Designing a nanobody against a Nitrospinota methyltransferase

The target is a 70-residue sequence, possibly a single domain, from a SET domain-containing protein-lysine N-methyltransferase of Nitrospinota.

Target: MKLKEGDSLFDPMSRNNGEVTKIINHPNGKLVTIRWRVDDHLPHDTEHFYSKIVKSIKKGEIEHTPSSEN

Starting nanobody: QVKLEESGGGSVQAGGSLRLSCAASGHIDSNKIMGWFRQVPGKEREGVARIYIGDGRTWYADSVRDRFTISQDNAKNTVYLQMNSLKLEDTAIYYCTLWDSIFSVLLYDLGVWGQGTQVTVSS

The predicted pose of the binder on its target:
């Protein structure tokens, strides 16, 4: 599976809704910025290695919904 | 600040059972997630099981599914991890965790953590 900017992420335990807003290349791997939106709270941004997010999706911790954009 | 106290760790033969307990020092709001991580020295911590306090929904790692069960006793501010059919690979330090559901599991380090309890499975 591949992550791209604009993709949606969902954490079913916490019911957090996330959007991949930025993916950048670094020597140690791709870094991914996610903007999380949770009811009644201001959005917050987190940054993770691409591989960590993919591992969480494979473990069923995070659900991935690709955007309609390429 | 809520504090977490783990108990129930120890040594057991493969195929055996243990039950871990994690008592919180105060009331746990319904918007909290409690759970267990484990760590083998020299390796990354891995999630084992989680429970959402408000409605009891759960998550389990594939390696423990059908062998481990997480449960809660809200009157005691306590969660339990029943570990059945234990294997050598289950040997690790088990940490109880608590975090606010506003944060994704990707931020597991921001929560409250217990001191850990050793589980050792021998053949």
């Amino acid at each position: 599976m591949k992550l791209k900017e604009g993709d949606s992420l969902f954490d079913p335990m916490s019911r957090n809704n996330g959007e991949v807003t930025k993916i950048i290349n670094h020597p140690n791997g791709k870094l991914v910025t996610i903007r999380w939106r949770v009811d009644d709270h201001l959005p917050h941004d987190t940054e993770h290695f691409y591989s960590k997010i993919v591992k969480s999706i494979k473990k069923g911790e995070i659900e991935h919904t690709p955007s309609s954009e390429n | 600040q809520v504090k977490l106290e783990e108990s129930g760790g120890g040594s057991v033969q493969a195929g055996g059972s243990l039950r871990l307990s994690c008592a919180a020092s105060g009331h746990i709001d319904s918007n909290k997630i409690m759970g267990w991580f484990r760590q083998v020295p020299g390796k990354e911590r891995e999630g084992v099981a989680r429970i959402y306090i408000g409605d009891g929904r759960t998550w389990y790692a594939d390696s423990v599914r059908d062998r481990f069960t997480i449960s809660q006793d809200n009157a005691k501010n306590t969660v339990y991890l029943q570990m059945n059919s234990l294997k050598l690979e289950d040997t690790a330090i088990y940490y109880c965790t608590l975090w606010d559901s506003i944060f994704s599991v990707l931020l597991y380090d921001l929560g409250v953590w217990g001191q850990g309890t050793q589980v050792t499975v021998s053949s």

Numbering is sequential along each chain, not by an antibody scheme. The target's site includes the stretch from Asp11 to Asn16, strand residues Trp36, His44, Thr46 and His48, helical Lys52 and Ile53, and loop residues His41, Glu61 and Ile62.

Each reported effect rests on a model of the interface, so structures and outcomes alike are computed, not measured. Every mutant is built from and compared with the incumbent, the best design so far. Substitutions are always in the binder.

Problem 1. What do L107V and D109E do in CDR3?

Solution. They are predicted to improve binding and are kept. Val107 retains Leu107's packing on target Thr46 but gives up His48. Glu109 forms a salt bridge with target Lys52, plausibly because it reaches farther than aspartate. Binder Phe103 also settles against target His44.

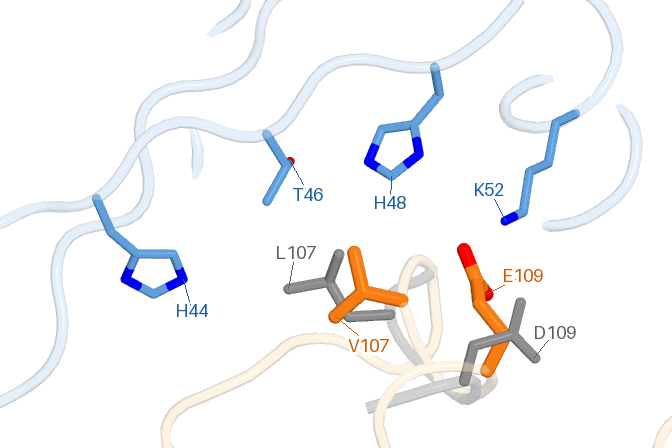
L107V and D109E near target His44, Thr46, His48 and Lys52, with old side chains gray, new ones orange and target residues blue. Throughout, dashed lines are the polar contacts of just the one model drawn; a bond that most other predictions lack is treated as absent in the text.

Problem 2. How do V107S and Y108I fare in CDR3?

Solution. The pair is predicted to be helpful and carries forward. Ser107 only grazes target Thr46 and His48, and Ile108 loses tyrosine's faint contact with target Lys52. Binder Val105 gains packing on target Glu61, so smaller side chains may let the loop seat better.

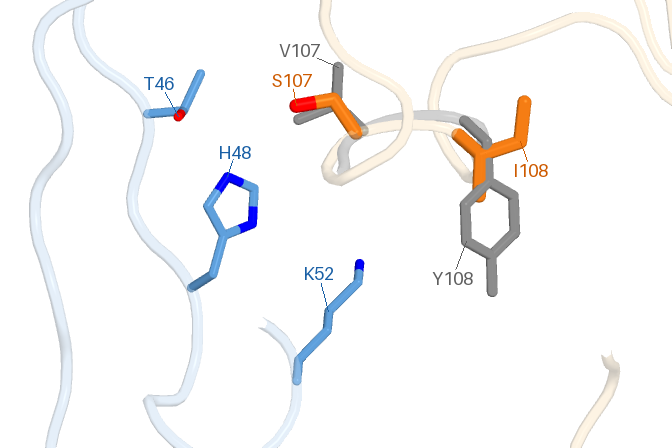
V107S and Y108I near target Thr46, His48 and Lys52.

Problem 3. What follows from R50A in CDR2 with L106E in CDR3?

Solution. Predicted binding is greatly impaired, and the incumbent stays. No reliable pose emerges. In the incumbent, Arg50 forms a salt bridge with target Glu61, and Leu106 nestles among target Trp36, His48, Ile53 and Ile62. Removing that bridge or burying a charge in this largely hydrophobic pocket could each be costly.

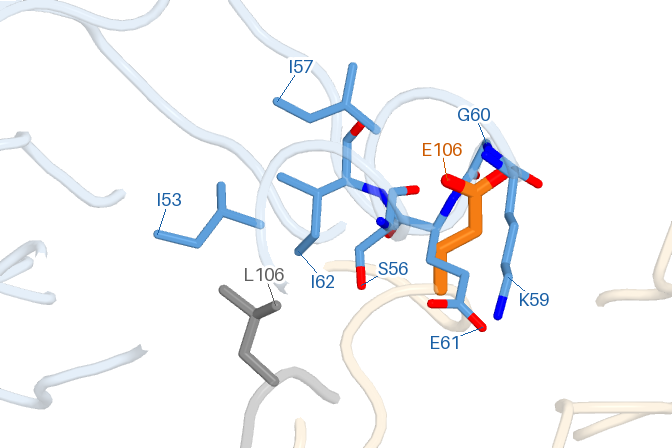
L106E overlaid on the incumbent's pose, near target Ile53, Ser56, Glu61 and Ile62.

Problem 4. What about R50F and L106F at the same positions?

Solution. These too are predicted to be very harmful and are dropped. The model cannot place the binder confidently. Phe50 cannot form the salt bridge, and Phe106, although hydrophobic, may fit leucine's pocket poorly.

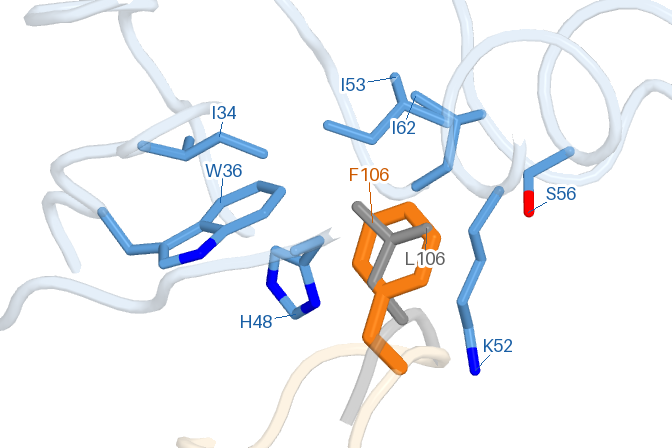
L106F near target Trp36, His48, Ile53 and Ile62.

Problem 5. What is the effect of Y52H in CDR2 and W99V in CDR3?

Solution. Binding is predicted to improve, making this mutant the incumbent. Residue 52 just brushes target Met13 before and after, and residue 99 makes no steady contact. Binder Arg50 even loses its bridge to target Glu61, and binder Ser101 its backbone hydrogen bond to target Asn16. The contacts do not explain the gain.

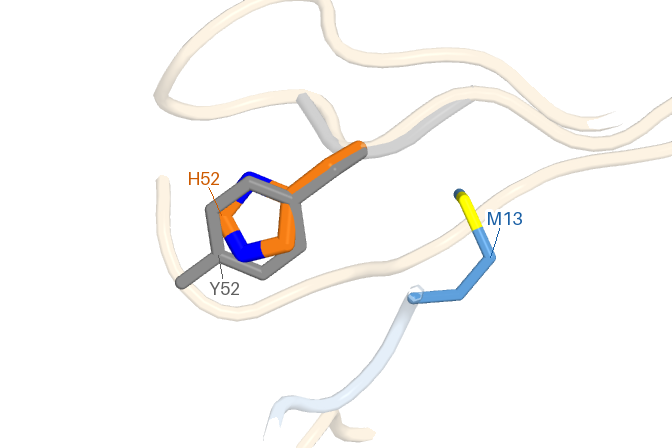
Y52H beside target Met13.

Problem 6. How does CDR3 respond to F103E and S107D?

Solution. The pair is predicted to impair binding and is discarded. Both positions touch the target only lightly, before and after, but binder Ser104 loses its packing on target Asp11. Glu103 comes near that aspartate, so charge repulsion may contribute.

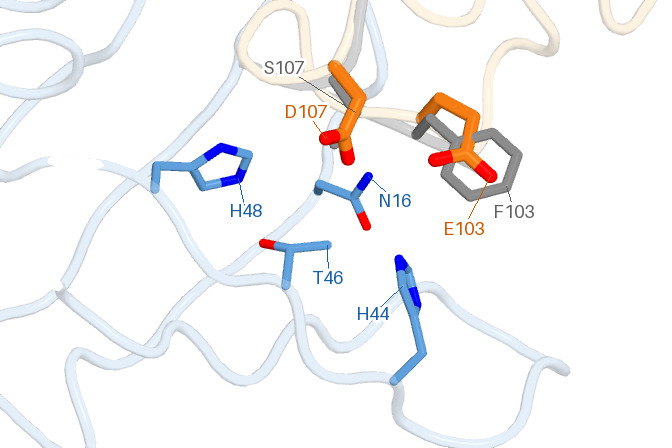
F103E and S107D near target Asn16, His44, Thr46 and His48.

Problem 7. What do R50V and T58S do in CDR2?

Solution. They are predicted to be very harmful, so the incumbent stands. Val50 packs on target Met13, which Arg50 and Thr58 only skimmed, while Ser58 loses touch. Binder Phe37 and His52 also engage Met13, and binder Glu44 pairs with target Lys59. However, binder Ile33 leaves Met13, and binder Arg57 loses its hydrogen bonds to the target backbone at Pro12 and Met13. This suggests a shift to a poorer pose.

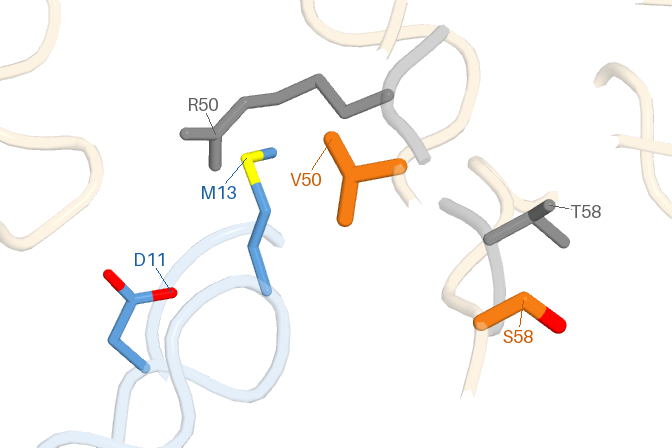
R50V and T58S near target Asp11 and Met13.

Problem 8. How do I102F and S104T perform in CDR3?

Solution. Predicted binding improves, and both are adopted. Phe102 keeps the backbone hydrogen bond to target Asn16 and the packing on His41, and adds His44. Thr104 adds target Asn16 to its contacts with Asp11 and Trp36, and binder Ser101 recovers its bond to Asn16. An aromatic ring beside histidines and an extra methyl group plausibly fill the surface better, though their contributions cannot be separated.

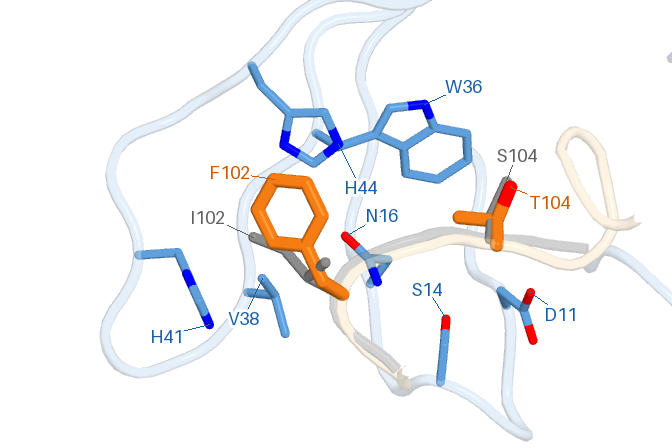
I102F and S104T near target Asp11, Asn16, Trp36, His41 and His44.

Problem 9. What happens with D55W in CDR2 and F103A in CDR3?

Solution. The mutant is predicted to impair binding severely and is set aside. Trp55 packs on target Arg15 but sacrifices aspartate's salt bridge, and binder Arg57 loses its backbone partners and its packing on Arg15. Asp55 may be what makes those two positive charges tolerable together. Ala103, like Phe103, scarcely meets the target.

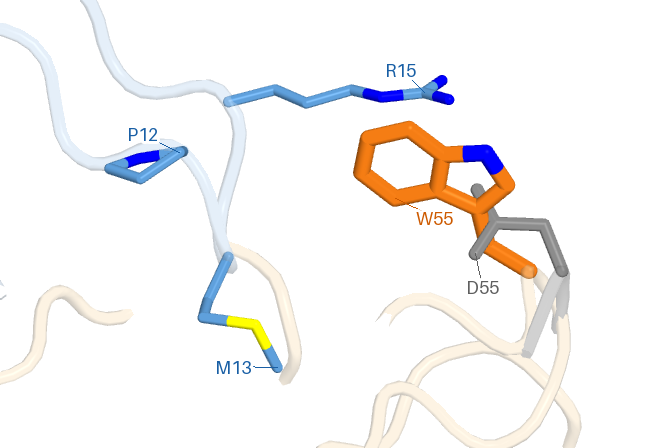
D55W near target Pro12, Met13 and Arg15.

Problem 10. What comes of F102L and T104K in CDR3?

Solution. A large loss of binding is predicted, and neither is kept. There is no trustworthy pose to inspect. Lysine may be too long for threonine's place among target Asp11, Asn16 and Trp36, despite the nearby negative charge, and Leu102 lacks the ring that met target His44.

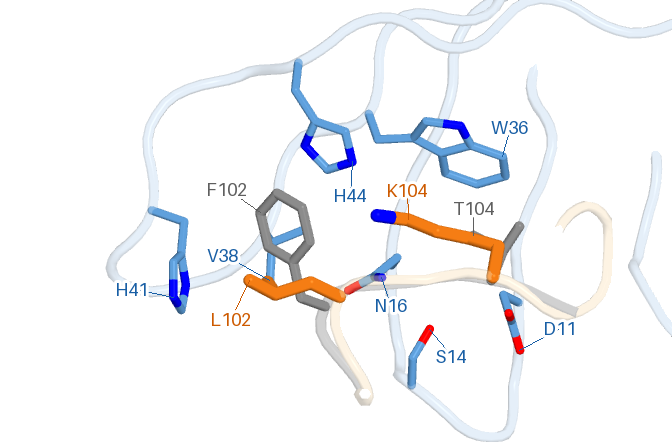
F102L and T104K near target Asp11, Asn16, Trp36, His41 and His44.

Problem 11. How does F102L fare when paired with V105Y in CDR3?

Solution. This combination is also predicted to be very harmful, leaving the incumbent unchanged. Tyr105 preserves valine's contacts with target Asp11, Glu61 and Ile62 and adds a hydrogen bond to Glu61. Yet Leu102 loses target His44, and binder Ser101 stops packing on target Ser14. Lost packing may outweigh the new bond.

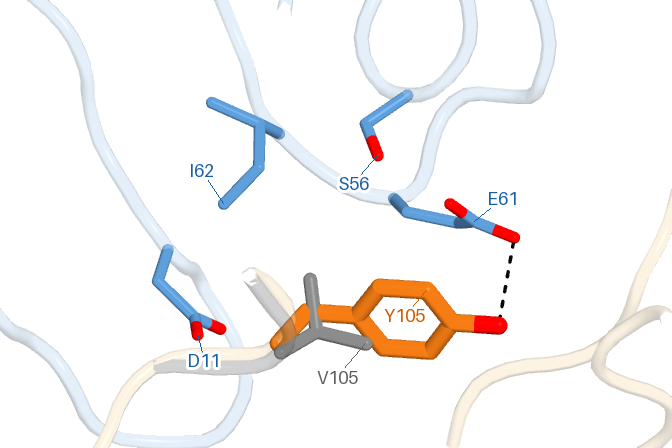
V105Y near target Asp11, Ser56, Glu61 and Ile62.

Problem 12. What do S101A and L106I do in CDR3?

Solution. They are predicted to impair binding sharply and are rejected. Ala101 keeps serine's contacts, and Ile106 loses only the packing on target Lys52. Isoleucine's different branching might matter, but the contacts hardly account for so large a drop.

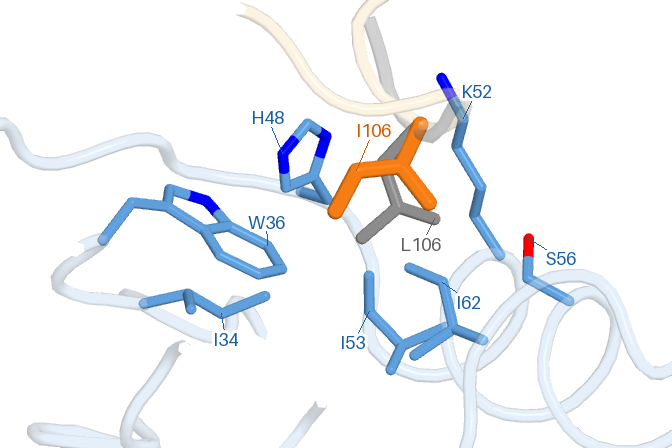
L106I near target Trp36, His48, Lys52, Ile53 and Ile62.

Problem 13. What results from I33R in CDR1 with D55Y in CDR2?

Solution. The predicted harm is large, and the incumbent remains. The pose becomes uncertain. Arg33 puts a charge where isoleucine lay against target Met13 and Ser14, and Tyr55 cannot form the salt bridge to target Arg15. Either could be responsible.

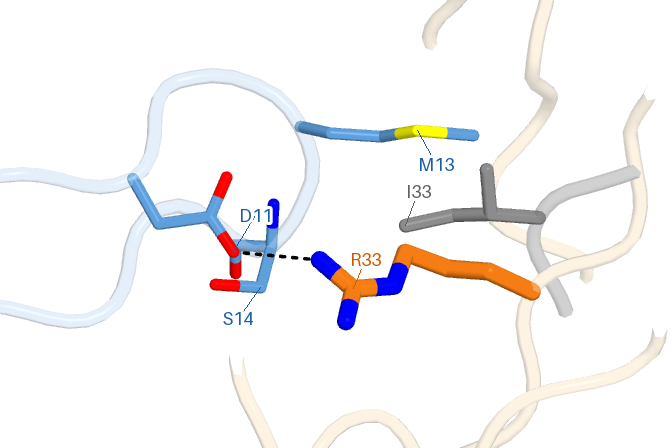
I33R near target Asp11, Met13 and Ser14.

Problem 14. How do T104R and S107A fare in CDR3?

Solution. Binding is predicted to suffer greatly, so both are dropped. No dependable pose is found. Ser107 only skims the target, making Arg104 the likelier cause: like lysine, it may overfill the space beside target Trp36.

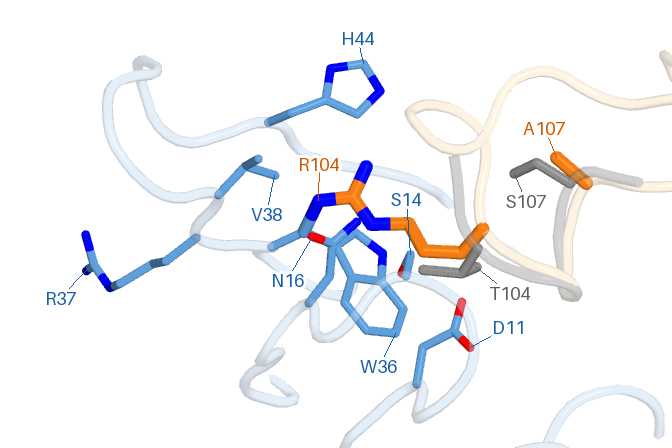
T104R and S107A near target Asp11, Asn16, Trp36 and His44.

Problem 15. What is the effect of I51F and W59L in CDR2?

Solution. They are predicted to be harmless but bring no clear gain, and the incumbent holds. Residue 51 still only brushes target Met13. Leu59 keeps tryptophan's packing on target Met13 and Glu61 without its hydrogen bond to the Gly60 backbone, suggesting that bond is dispensable.

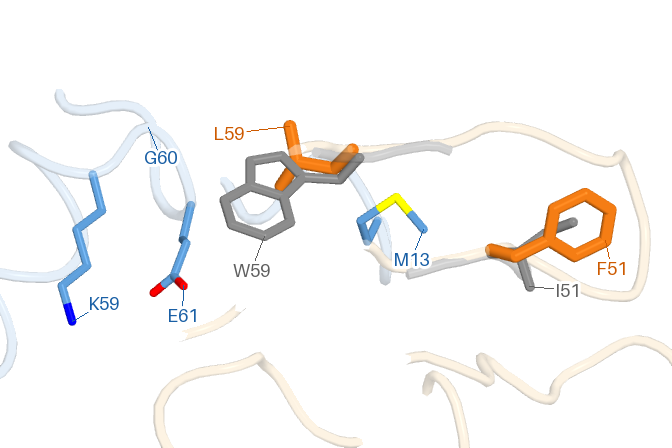
I51F and W59L near target Met13, Gly60 and Glu61.

Problem 16. What about W59Y in CDR2 with E109W in CDR3?

Solution. Predicted binding is about the same, and neither is adopted. Tyr59 preserves the packing and hydrogen bonds to the target backbone at Lys59 instead of Gly60. Trp109 makes no steady contact, so the lost salt bridge to target Lys52 appears inessential here.

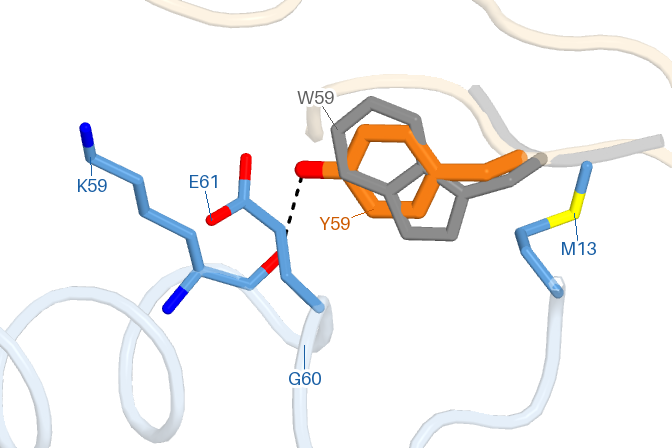
W59Y near target Met13, Lys59, Gly60 and Glu61.

Problem 17. What do T104S and S107F do in CDR3?

Solution. The pair is predicted to be very harmful and is not kept. Ser104 hydrogen bonds to target Asp11 but loses Asn16. Phe107 packs on target Thr46 and His48, while binder Ser101 loses its hold on target Ser14 and Asn16. Earlier incumbents carried Ser104, so the bulky Phe107 may be displacing the loop.

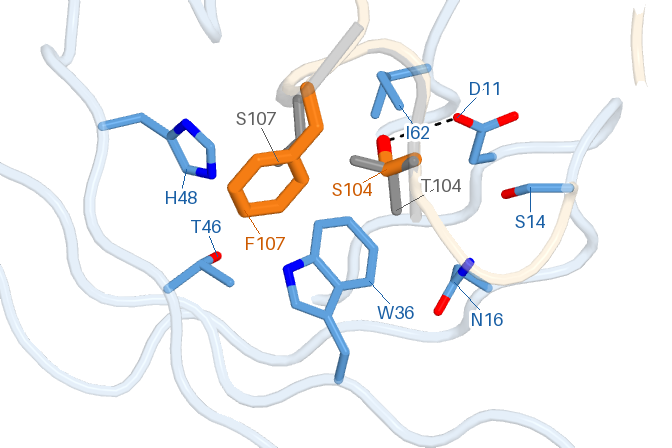
T104S and S107F near target Asp11, Asn16, Thr46 and His48.

The best design overall is the mutant from Problem 8, with a confidently modelled interface and far better predicted binding than the start. It carries Y52H, W99V, I102F, S104T, L107S, Y108I and D109E.

Final nanobody: QVKLEESGGGSVQAGGSLRLSCAASGHIDSNKIMGWFRQVPGKEREGVARIHIGDGRTWYADSVRDRFTISQDNAKNTVYLQMNSLKLEDTAIYYCTLVDSFFTVLSIELGVWGQGTQVTVSS

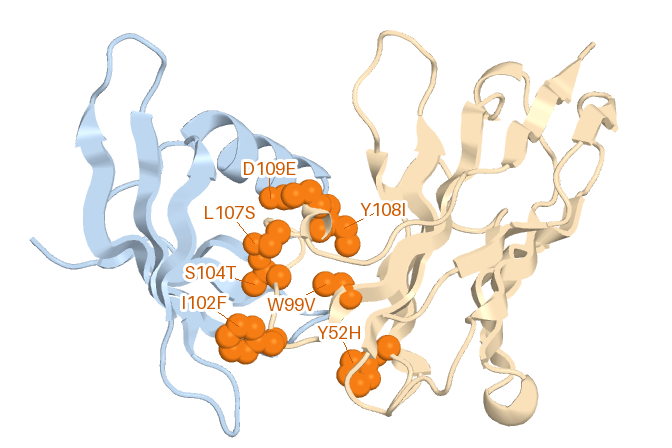
The final complex, with the target pale blue, the binder pale orange and side chains that differ from the start as orange spheres.

Because substitutions came in pairs, preferences at single positions remain inferences. The predictions favor a CDR3 whose backbone bonds to target Asp11, Asn16 and Lys52, with closely fitting side chains: serine at 101, an aromatic ring at 102 against the target's histidines, compact threonine at 104, valine at 105 and leucine at 106 in the hydrophobic pocket. Position 107 does best small and neutral.

Outside CDR3, they favor keeping binder Ile33 on target Met13, acidic Asp55 opposite target Arg15, and Arg57 bonded to the target backbone. Arg50 is safest retained, although its salt bridge is dispensable. Position 59 accepts several large hydrophobic or aromatic side chains, and Glu109 appears optional. The predictions disfavor long positive side chains at 104, added charges at 33 or 106, acids at 103 and 107 together, and bulky replacements that gain a local contact while existing ones are lost.